Q: How does a helical minibinder grip a site that mixes greasy side chains on a β-sheet with loops that expose polar backbone? The target is a DUF3168 domain-containing protein from Oxalobacteraceae.

Target sequence: MSDVKVIRYLLANNAPLTAVVAASKIMAGLVPEGTELPAIAINHISGWWYGEISEQSKTCRARVQITVMASSYPEQKQIMRLVRAAVPRTRGSIAGVTVDSILREPDGPDFRDDELGIFMQTQDFFVTFSE

Starting binder: SERARKRQGIIYLYQISRTLEYLGVDLQKDPYRFKADGDEIEIEKVKDKNGNPSARMYKNGKLVYESAEKVLKYLQRLLSRRR

Computed backbone of the complex, before any changes:
Amino acid sequence: MSDVKVIRYLLANNAPLTAVVAASKIMAGLVPEGTELPAIAINHISGWWYGEISEQSKTCRARVQITVMASSYPEQKQIMRLVRAAVPRTRGSIAGVTVDSILREPDGPDFRDDELGIFMQTQDFFVTFSE
Amino acid sequence: SERARKRQGIIYLYQISRTLEYLGVDLQKDPYRFKADGDEIEIEKVKDKNGNPSARMYKNGKLVYESAEKVLKYLQRLLSRRR
Repeated sequence: MSDVKVIRYLLANNAPLTAVVAASKIMAGLVPEGTELPAIAINHISGWWYGEISEQSKTCRARVQITVMASSYPEQKQIMRLVRAAVPRTRGSIAGVTVDSILREPDGPDFRDDELGIFMQTQDFFVTFSE
Repeated sequence: SERARKRQGIIYLYQISRTLEYLGVDLQKDPYRFKADGDEIEIEKVKDKNGNPSARMYKNGKLVYESAEKVLKYLQRLLSRRR
């Protein structure tokens, strides 16, 4: 998944973010049982492919969801701020993928369970890339 | 630990709900219902034998997955192949 690879690369190579969430806890798909918080999951949601039929390359506009999972509300918000900073509006070669744009979508809703100490929120991005 | 297992169940159920929302599933209903690949899919939230939050999935009335982890993996694979 080129869209997930781009986002994971940006997050895992951002020093301020990885100082708070270990790069090994920034994962595609699901967070395995036994993983200590905080953690981040990255998931492909949808993709729209388009491009000229006469050319070999195609462009995809993909929706990628980032899920931040933390043990406190302030920690969850700190991590989300760092995620947004790590994924700027940008273009270029990222993780070997030709990226045309990355756009931030509105924030997802908060989830909190004070008793269990779990605080989560999602942030979606649209990644437009060519391959 | 028991607390860690309950948290893990909640994490999987949260991810399931966020994924189902994209599929247009009414999250106020239990079980969740939708069609995929020609099958009628039902997902019900349950407690497992240890009381931990979990899920079950049925295809055309037949139980196929008994854990939130397997249900979530199915949904993620489903979205990945809908290009």

A: It has to cover the nonpolar patches while supplying partners for the polar groups it buries. Here the binder's first helix lies across the site, and its second runs past target Leu30 and Ile45. All structures and effects discussed come from prediction, with no binding measured.

Q: The first mutant makes the edits Leu72Gln and Lys73Arg in the second helix, where both original residues rest on target Leu30. Does this impair predicted binding?

A: Yes, it is impaired. Both replacements still touch Leu30, but binder Gln15 and Gln76 lose their hydrogen bonds to the backbone of target Gly29. Polar glutamine may be a poorer partner for leucine, though the edits are not separated.

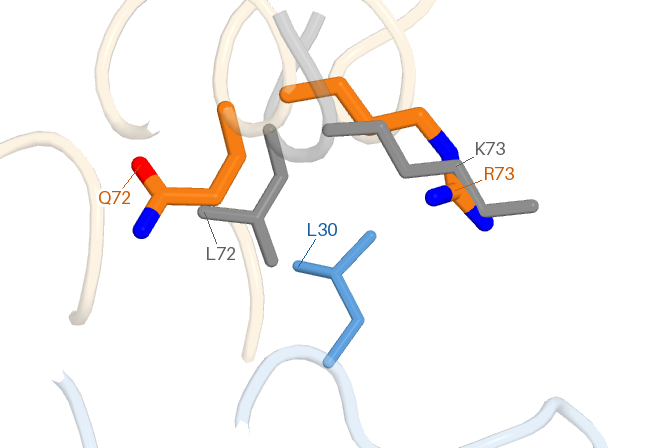
Leu72Gln and Lys73Arg beside target Leu30, with old side chains gray, new ones orange and target residues blue. These views use one predicted model apiece and draw its polar contacts as dashes; some don't hold up in repeat predictions, and the text doesn't count them.

Q: In the first helix, Ile10 packs against target Phe111, and Tyr22 against target Ile45. What's the verdict on Ile10Met with Tyr22Ser?

A: Favorable: stronger predicted binding, and this mutant becomes the incumbent, the best design so far. Met10 keeps the Phe111 contact, while Ser22 only grazes Ile45. Flexible methionine may fit better, but the contacts show no clear gain, and neither edit can claim the credit alone.

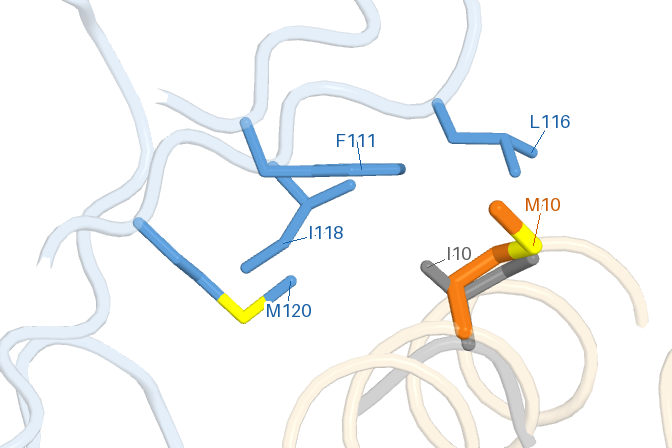
Ile10Met among target Phe111, Leu116, Ile118 and Met120.

Q: Binder Gln76 hydrogen-bonds to target Asn43 and the Gly29 backbone. Does Gln76Phe retain, exceed or fall short of the incumbent's predicted binding?

A: It retains it, and the incumbent stays. The ring lies against target Gly29, Leu30 and Asn43. Its packing plausibly offsets the lost hydrogen bonds, which include the one from binder Gln15 to Gly29.

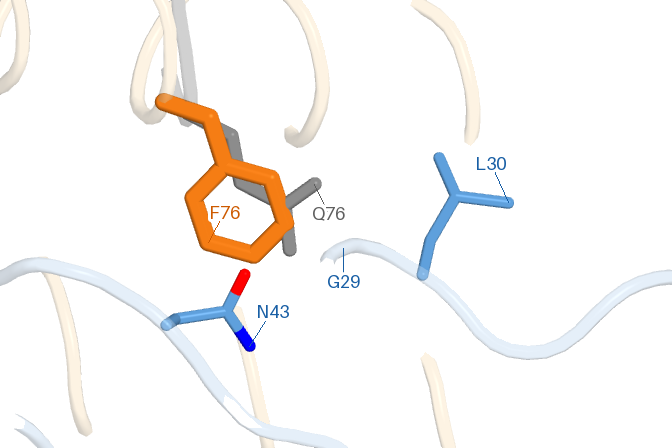
Gln76Phe with target Gly29, Leu30 and Asn43.

Q: Binder Arg7 leans on target Leu116 and Ile118, and Arg18 on target Pro109 and Thr122. Do Arg7Glu and Arg18Tyr weaken the modelled binding?

A: Yes, severely. The binder cannot be placed reliably, so there are no new contacts to interpret. Removing positive charges and adding a negative one near target Asp113 and Glu115 could be costly, but that is conjecture.

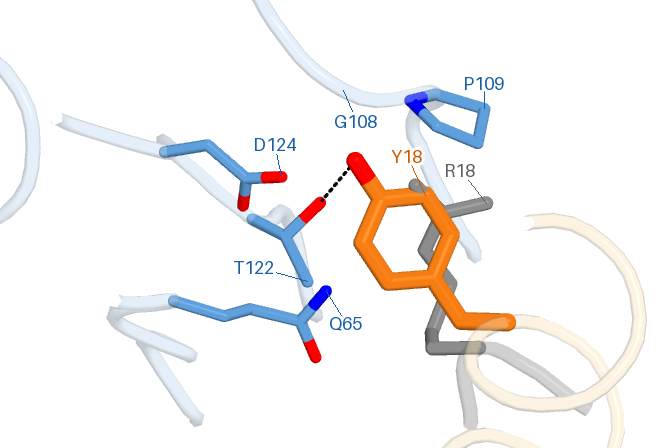
Arg18Tyr with target Gln65, Pro109, Thr122 and Asp124.

Q: Binder Lys73 touches target Leu30, and the terminal Arg83 now touches target Met1. How do Lys73Gln and Arg83Gln fare?

A: Indifferently: no real change is predicted, and neither is kept. Gln73 still meets Leu30, and Gln83 reaches target Met1 and His44. Neither positive charge appears essential.

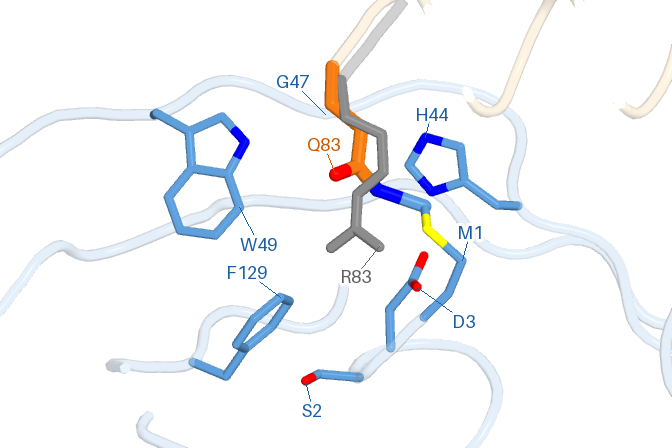
Arg83Gln near target Met1, His44 and Trp49.

Q: In the first helix, Lys6 contacts target Leu116 and Tyr12 covers target Leu30. Where do Lys6Ala and Tyr12Lys stand against the incumbent?

A: Far short of it in predicted binding. Ala6 still touches Leu116, while Lys12 leaves Leu30 for a salt bridge with target Glu33. Binder Gln8, Gln15 and Gln76 lose hydrogen bonds to that loop's backbone. An exposed ion pair probably cannot replace aromatic packing, although Ala6 may contribute.

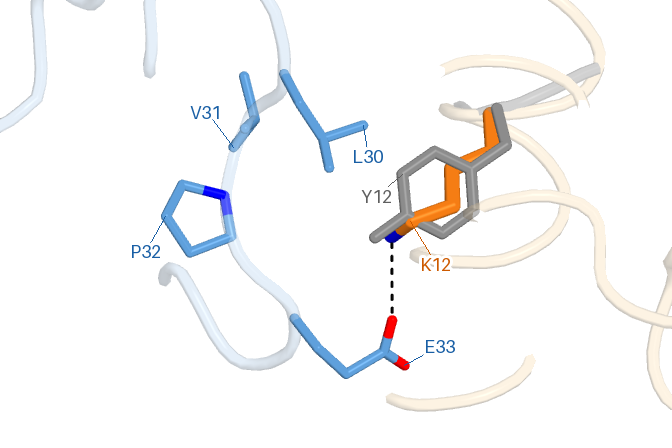
Tyr12Lys beside target Leu30, Val31, Pro32 and Glu33.

Q: Leu79, late in the second helix, sits on target Ile45. Is Leu79Phe expected to hurt binding?

A: Yes, it is expected to bind more weakly. Phe79 gives up the Ile45 packing and makes a backbone-mediated hydrogen bond with target His44. Binder Thr19 now meets Ile45, and Gln15 loses its bond to target Gly29, suggesting that the larger ring shifts how the helices sit.

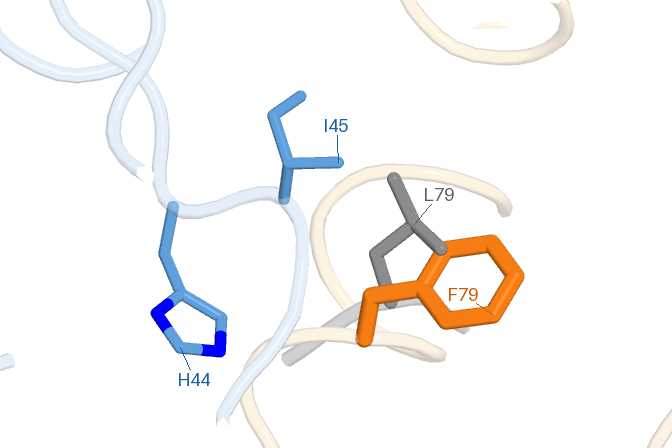
Leu79Phe with target His44 and Ile45.

Q: The incumbent's Met10 rests on target Phe111. What's the verdict on Met10Leu?

A: Favorable: binding is predicted to strengthen, and this is the new incumbent, with Ser22 carried along. Leu10 touches target Asp113 and Leu116 as well as Phe111, and binder Arg83 returns to target Trp49. Leucine suits a helix, and its forked end probably fills this largely nonpolar corner better.

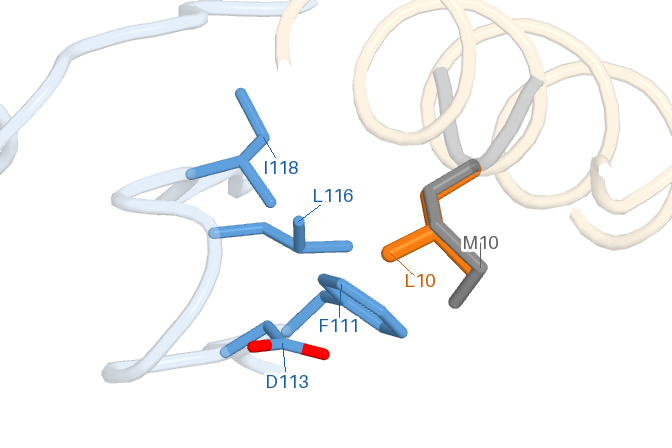
Met10Leu among target Phe111, Asp113, Leu116 and Ile118.

Q: Binder Arg3 packs on target Leu116 and hydrogen-bonds to the backbone there and at Glu115. Arg18 lies over target Pro109 and Thr122. Do Arg3Gln and Arg18Val retain, exceed or fall short of the incumbent?

A: They fall short in the prediction. Gln3 keeps the Glu115 bond but lets go of Leu116, while Val18 keeps its partners and adds target Gln65. The shorter reach at position 3 is a plausible cause, as is valine's poor fit to a helix.

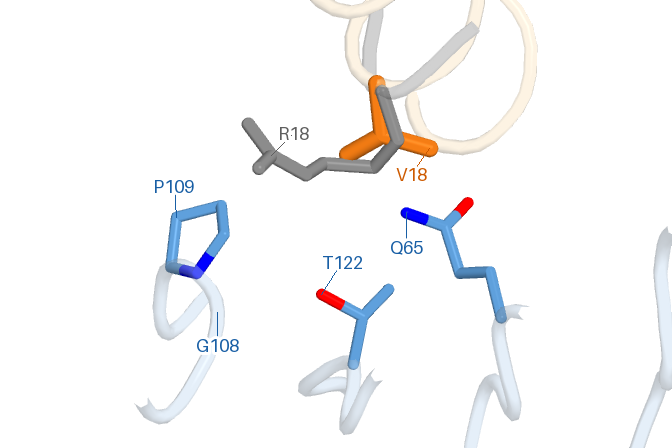
Arg18Val with target Gln65, Gly108, Pro109 and Thr122.

Q: Binder Gln15 lies against target Met69 and hydrogen-bonds to the Gly29 backbone. Does Gln15Val impair modelled binding?

A: Yes, greatly. Val15 merely brushes target Thr67, and binder Gln76 also parts from Gly29. Valine seems too short to span this gap and has no side-chain donor. Since the Gln76Phe mutant tolerates losing Gln15's hydrogen bond, the Met69 packing probably matters too.

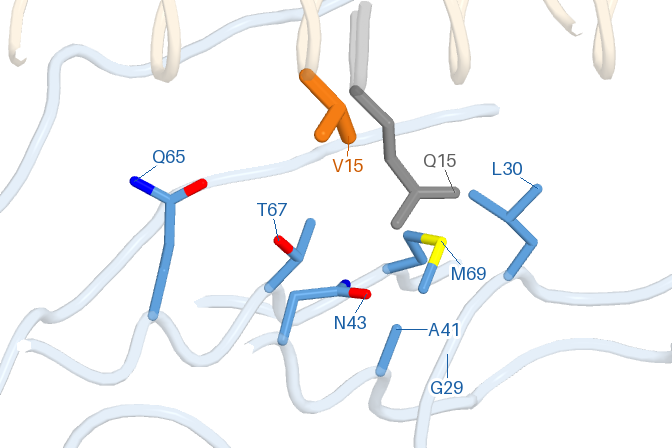
Gln15Val with target Gly29, Asn43, Thr67 and Met69.

Q: Binder Arg7 now bonds to the backbone of target Leu116 and touches Ile118, while Arg83 rests on target Trp49. What is the prediction for Arg7Leu with Arg83Leu?

A: Unfavorable: much weaker binding. Leu7 packs on Leu116 and Ile118, and Leu83 spreads over target Met1, His44, Gly47 and Trp49. However, Arg7's hydrogen bond is gone, along with binder Arg3's to target Glu115 and Gln15's to Gly29. Added nonpolar contact apparently does not make up for these.

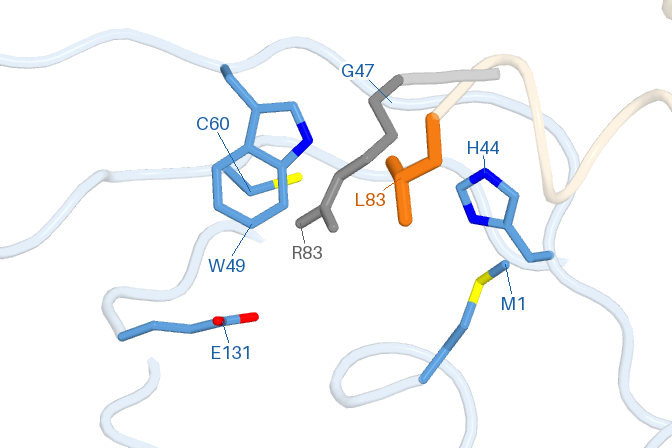
Arg83Leu near target Met1, His44, Gly47 and Trp49.

Q: Binder Gln8 hydrogen-bonds to the backbone of target Val31 and touches Glu33, and Leu72 sits on target Leu30. How do Gln8Leu and Leu72Asp compare with the incumbent?

A: They fall far short of its computed binding. Leu8 touches Val31 and Glu33 without a hydrogen bond, and Asp72 hardly reaches Leu30. Binder Gln15 loses both Gly29 and Met69 on the target. Either edit could be a mismatch: one takes a donor away from backbone, and the other puts charge beside leucine.

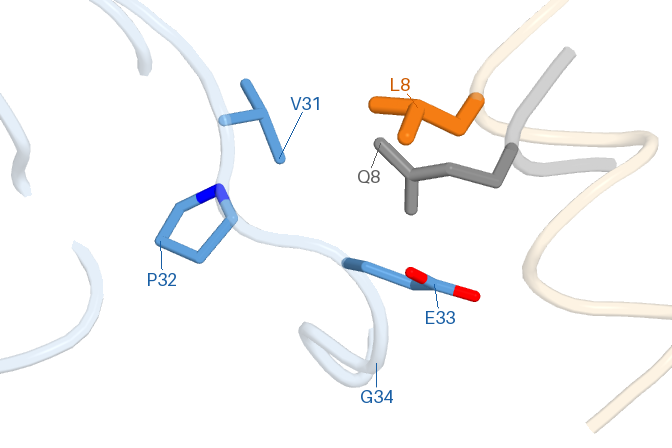
Gln8Leu beside target Val31, Pro32, Glu33 and Gly34.

Q: Binder Arg18 covers target Pro109 and Thr122, and Gln76 bonds to target Gly29 and Asn43. Do Arg18Tyr and Gln76Met harm predicted binding?

A: Yes, by a wide margin. Tyr18 keeps only Pro109, Met76 packs on Gly29 and Leu30 without hydrogen bonds, and binder Gln15 leaves target Met69. Position 76 tolerates phenylalanine, and both mutants with Tyr18 fare badly, so suspicion falls on the rigid ring at 18, though it is never tested alone.

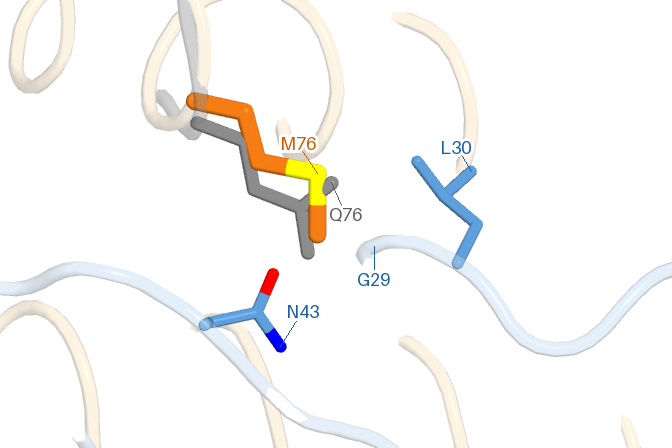
Gln76Met with target Gly29, Leu30 and Asn43.

Q: Binder Arg7 holds the target's Leu116 backbone and Ile118, and Arg83 meets target Trp49. What's the verdict on Arg7Asn with Arg83Tyr?

A: Unfavorable: far weaker modelled binding. Asn7 keeps only Ile118, and Tyr83 trades Trp49 for target Met1, His44, Gly47 and Cys60. Binder Arg3 also loses its Glu115 bond and Leu116 packing. Because position 83 accepts glutamine, losing Arg7's long donor is the likelier cause, though bulk at 83 could also hurt.

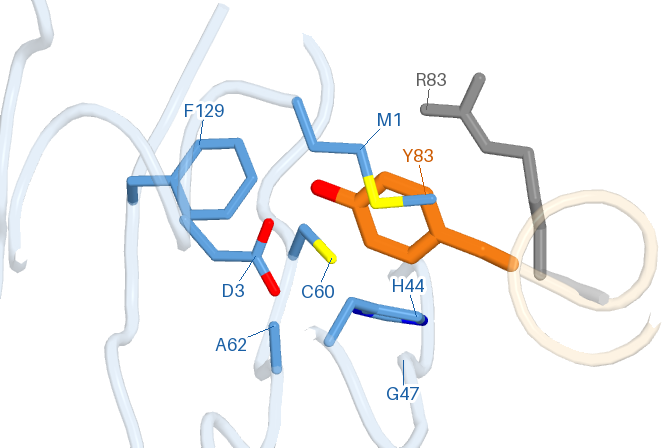
Arg83Tyr near target Met1, His44, Gly47 and Cys60.

Q: Binder Lys73 lies against target Leu30. Does Lys73Gln by itself retain, exceed or fall short of the incumbent's binding?

A: It is predicted to retain it, and is not adopted. Gln73 keeps the Leu30 contact, which probably depends on the side chain's carbon stem more than its charged tip.

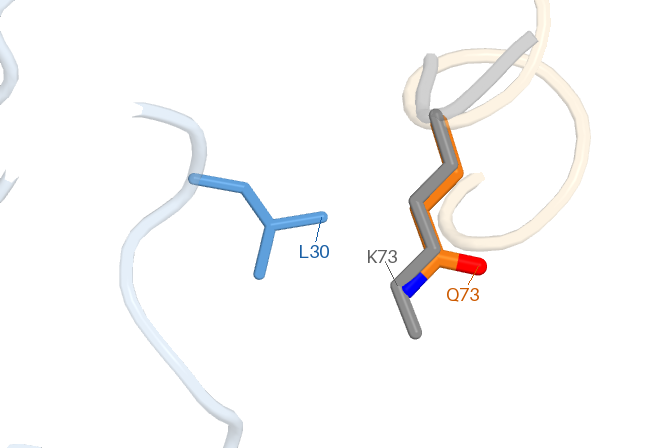
Lys73Gln beside target Leu30.

Q: Binder Ser22 just grazes target Ile45, as Ser80 does target Met1 and His44. Do Ser22Tyr and Ser80Glu impair binding?

A: No; predicted binding is left intact, and the incumbent stays. Tyr22 packs on target Ile45 and Arg63 and hydrogen-bonds to Asp124, while Glu80 touches Met1. These peripheral contacts may be too exposed to add much, or the edits may cancel.

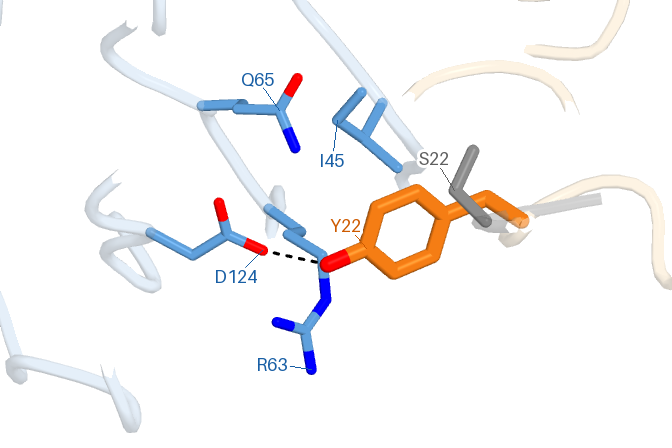
Ser22Tyr with target Ile45, Arg63, Gln65 and Asp124.

Q: In the second helix, Leu72 meets target Leu30 and Leu79 meets target Ile45. What's the verdict on Leu72Tyr with Leu79Met?

A: Unfavorable: weaker binding is expected. Both keep their partners, and Tyr72 adds a hydrogen bond to target Asn43. Yet binder Gln15 and Gln76 lose their bonds to target Gly29, and Gln15 leaves Met69. The new side chains may displace these glutamines.

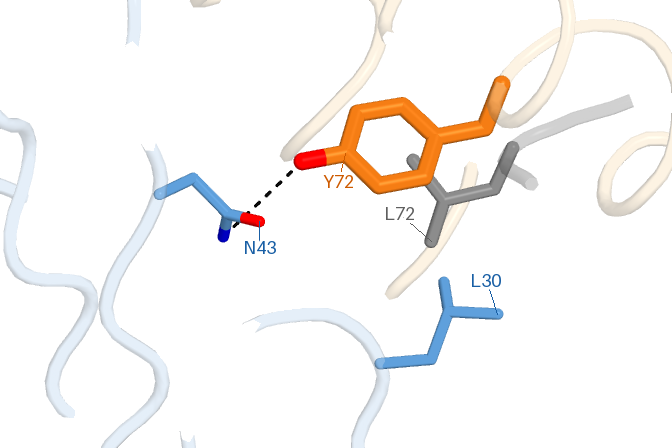
Leu72Tyr with target Leu30 and Asn43.

Q: Which design comes out best overall?

A: The Met10Leu mutant, which differs from the start by Ile10Leu and Tyr22Ser. It is predicted to bind better than the start, with a confidently modelled interface.

Final binder: SERARKRQGLIYLYQISRTLESLGVDLQKDPYRFKADGDEIEIEKVKDKNGNPSARMYKNGKLVYESAEKVLKYLQRLLSRRR

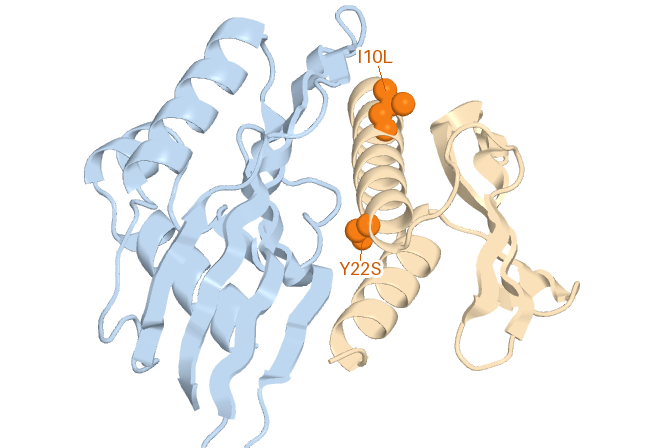
The final complex, with the target pale blue, the binder pale orange and the side chains that differ from the start as orange spheres.

Q: What does this target want from a binder?

A: The predictions favor a nonpolar core on the first helix, with Leu10 against target Phe111 and Leu116. Binder Ile11 and Tyr14, neither of them varied, cover the sheet around target Met120. They also favor binder Tyr12 and Leu72 on target Leu30, and Leu79 on target Ile45.

Around that core, they favor long hydrogen-bond donors that reach target backbone: Arg3 and Arg7 at Glu115 and Leu116, Gln8 at Val31, and Gln15 at Gly29. Binder Arg18 is best left over target Pro109 and Thr122. Binder positions 22, 73, 76, 80 and 83 accept at least some substitutions.

The predictions argue against shortening those donors or making them nonpolar, against charge at binder 12 or 72, and against aromatic rings at 18, 72 or 79. Of these warnings, only those for Gln15Val and Leu79Phe rest on single edits; the others are inferred from pairs.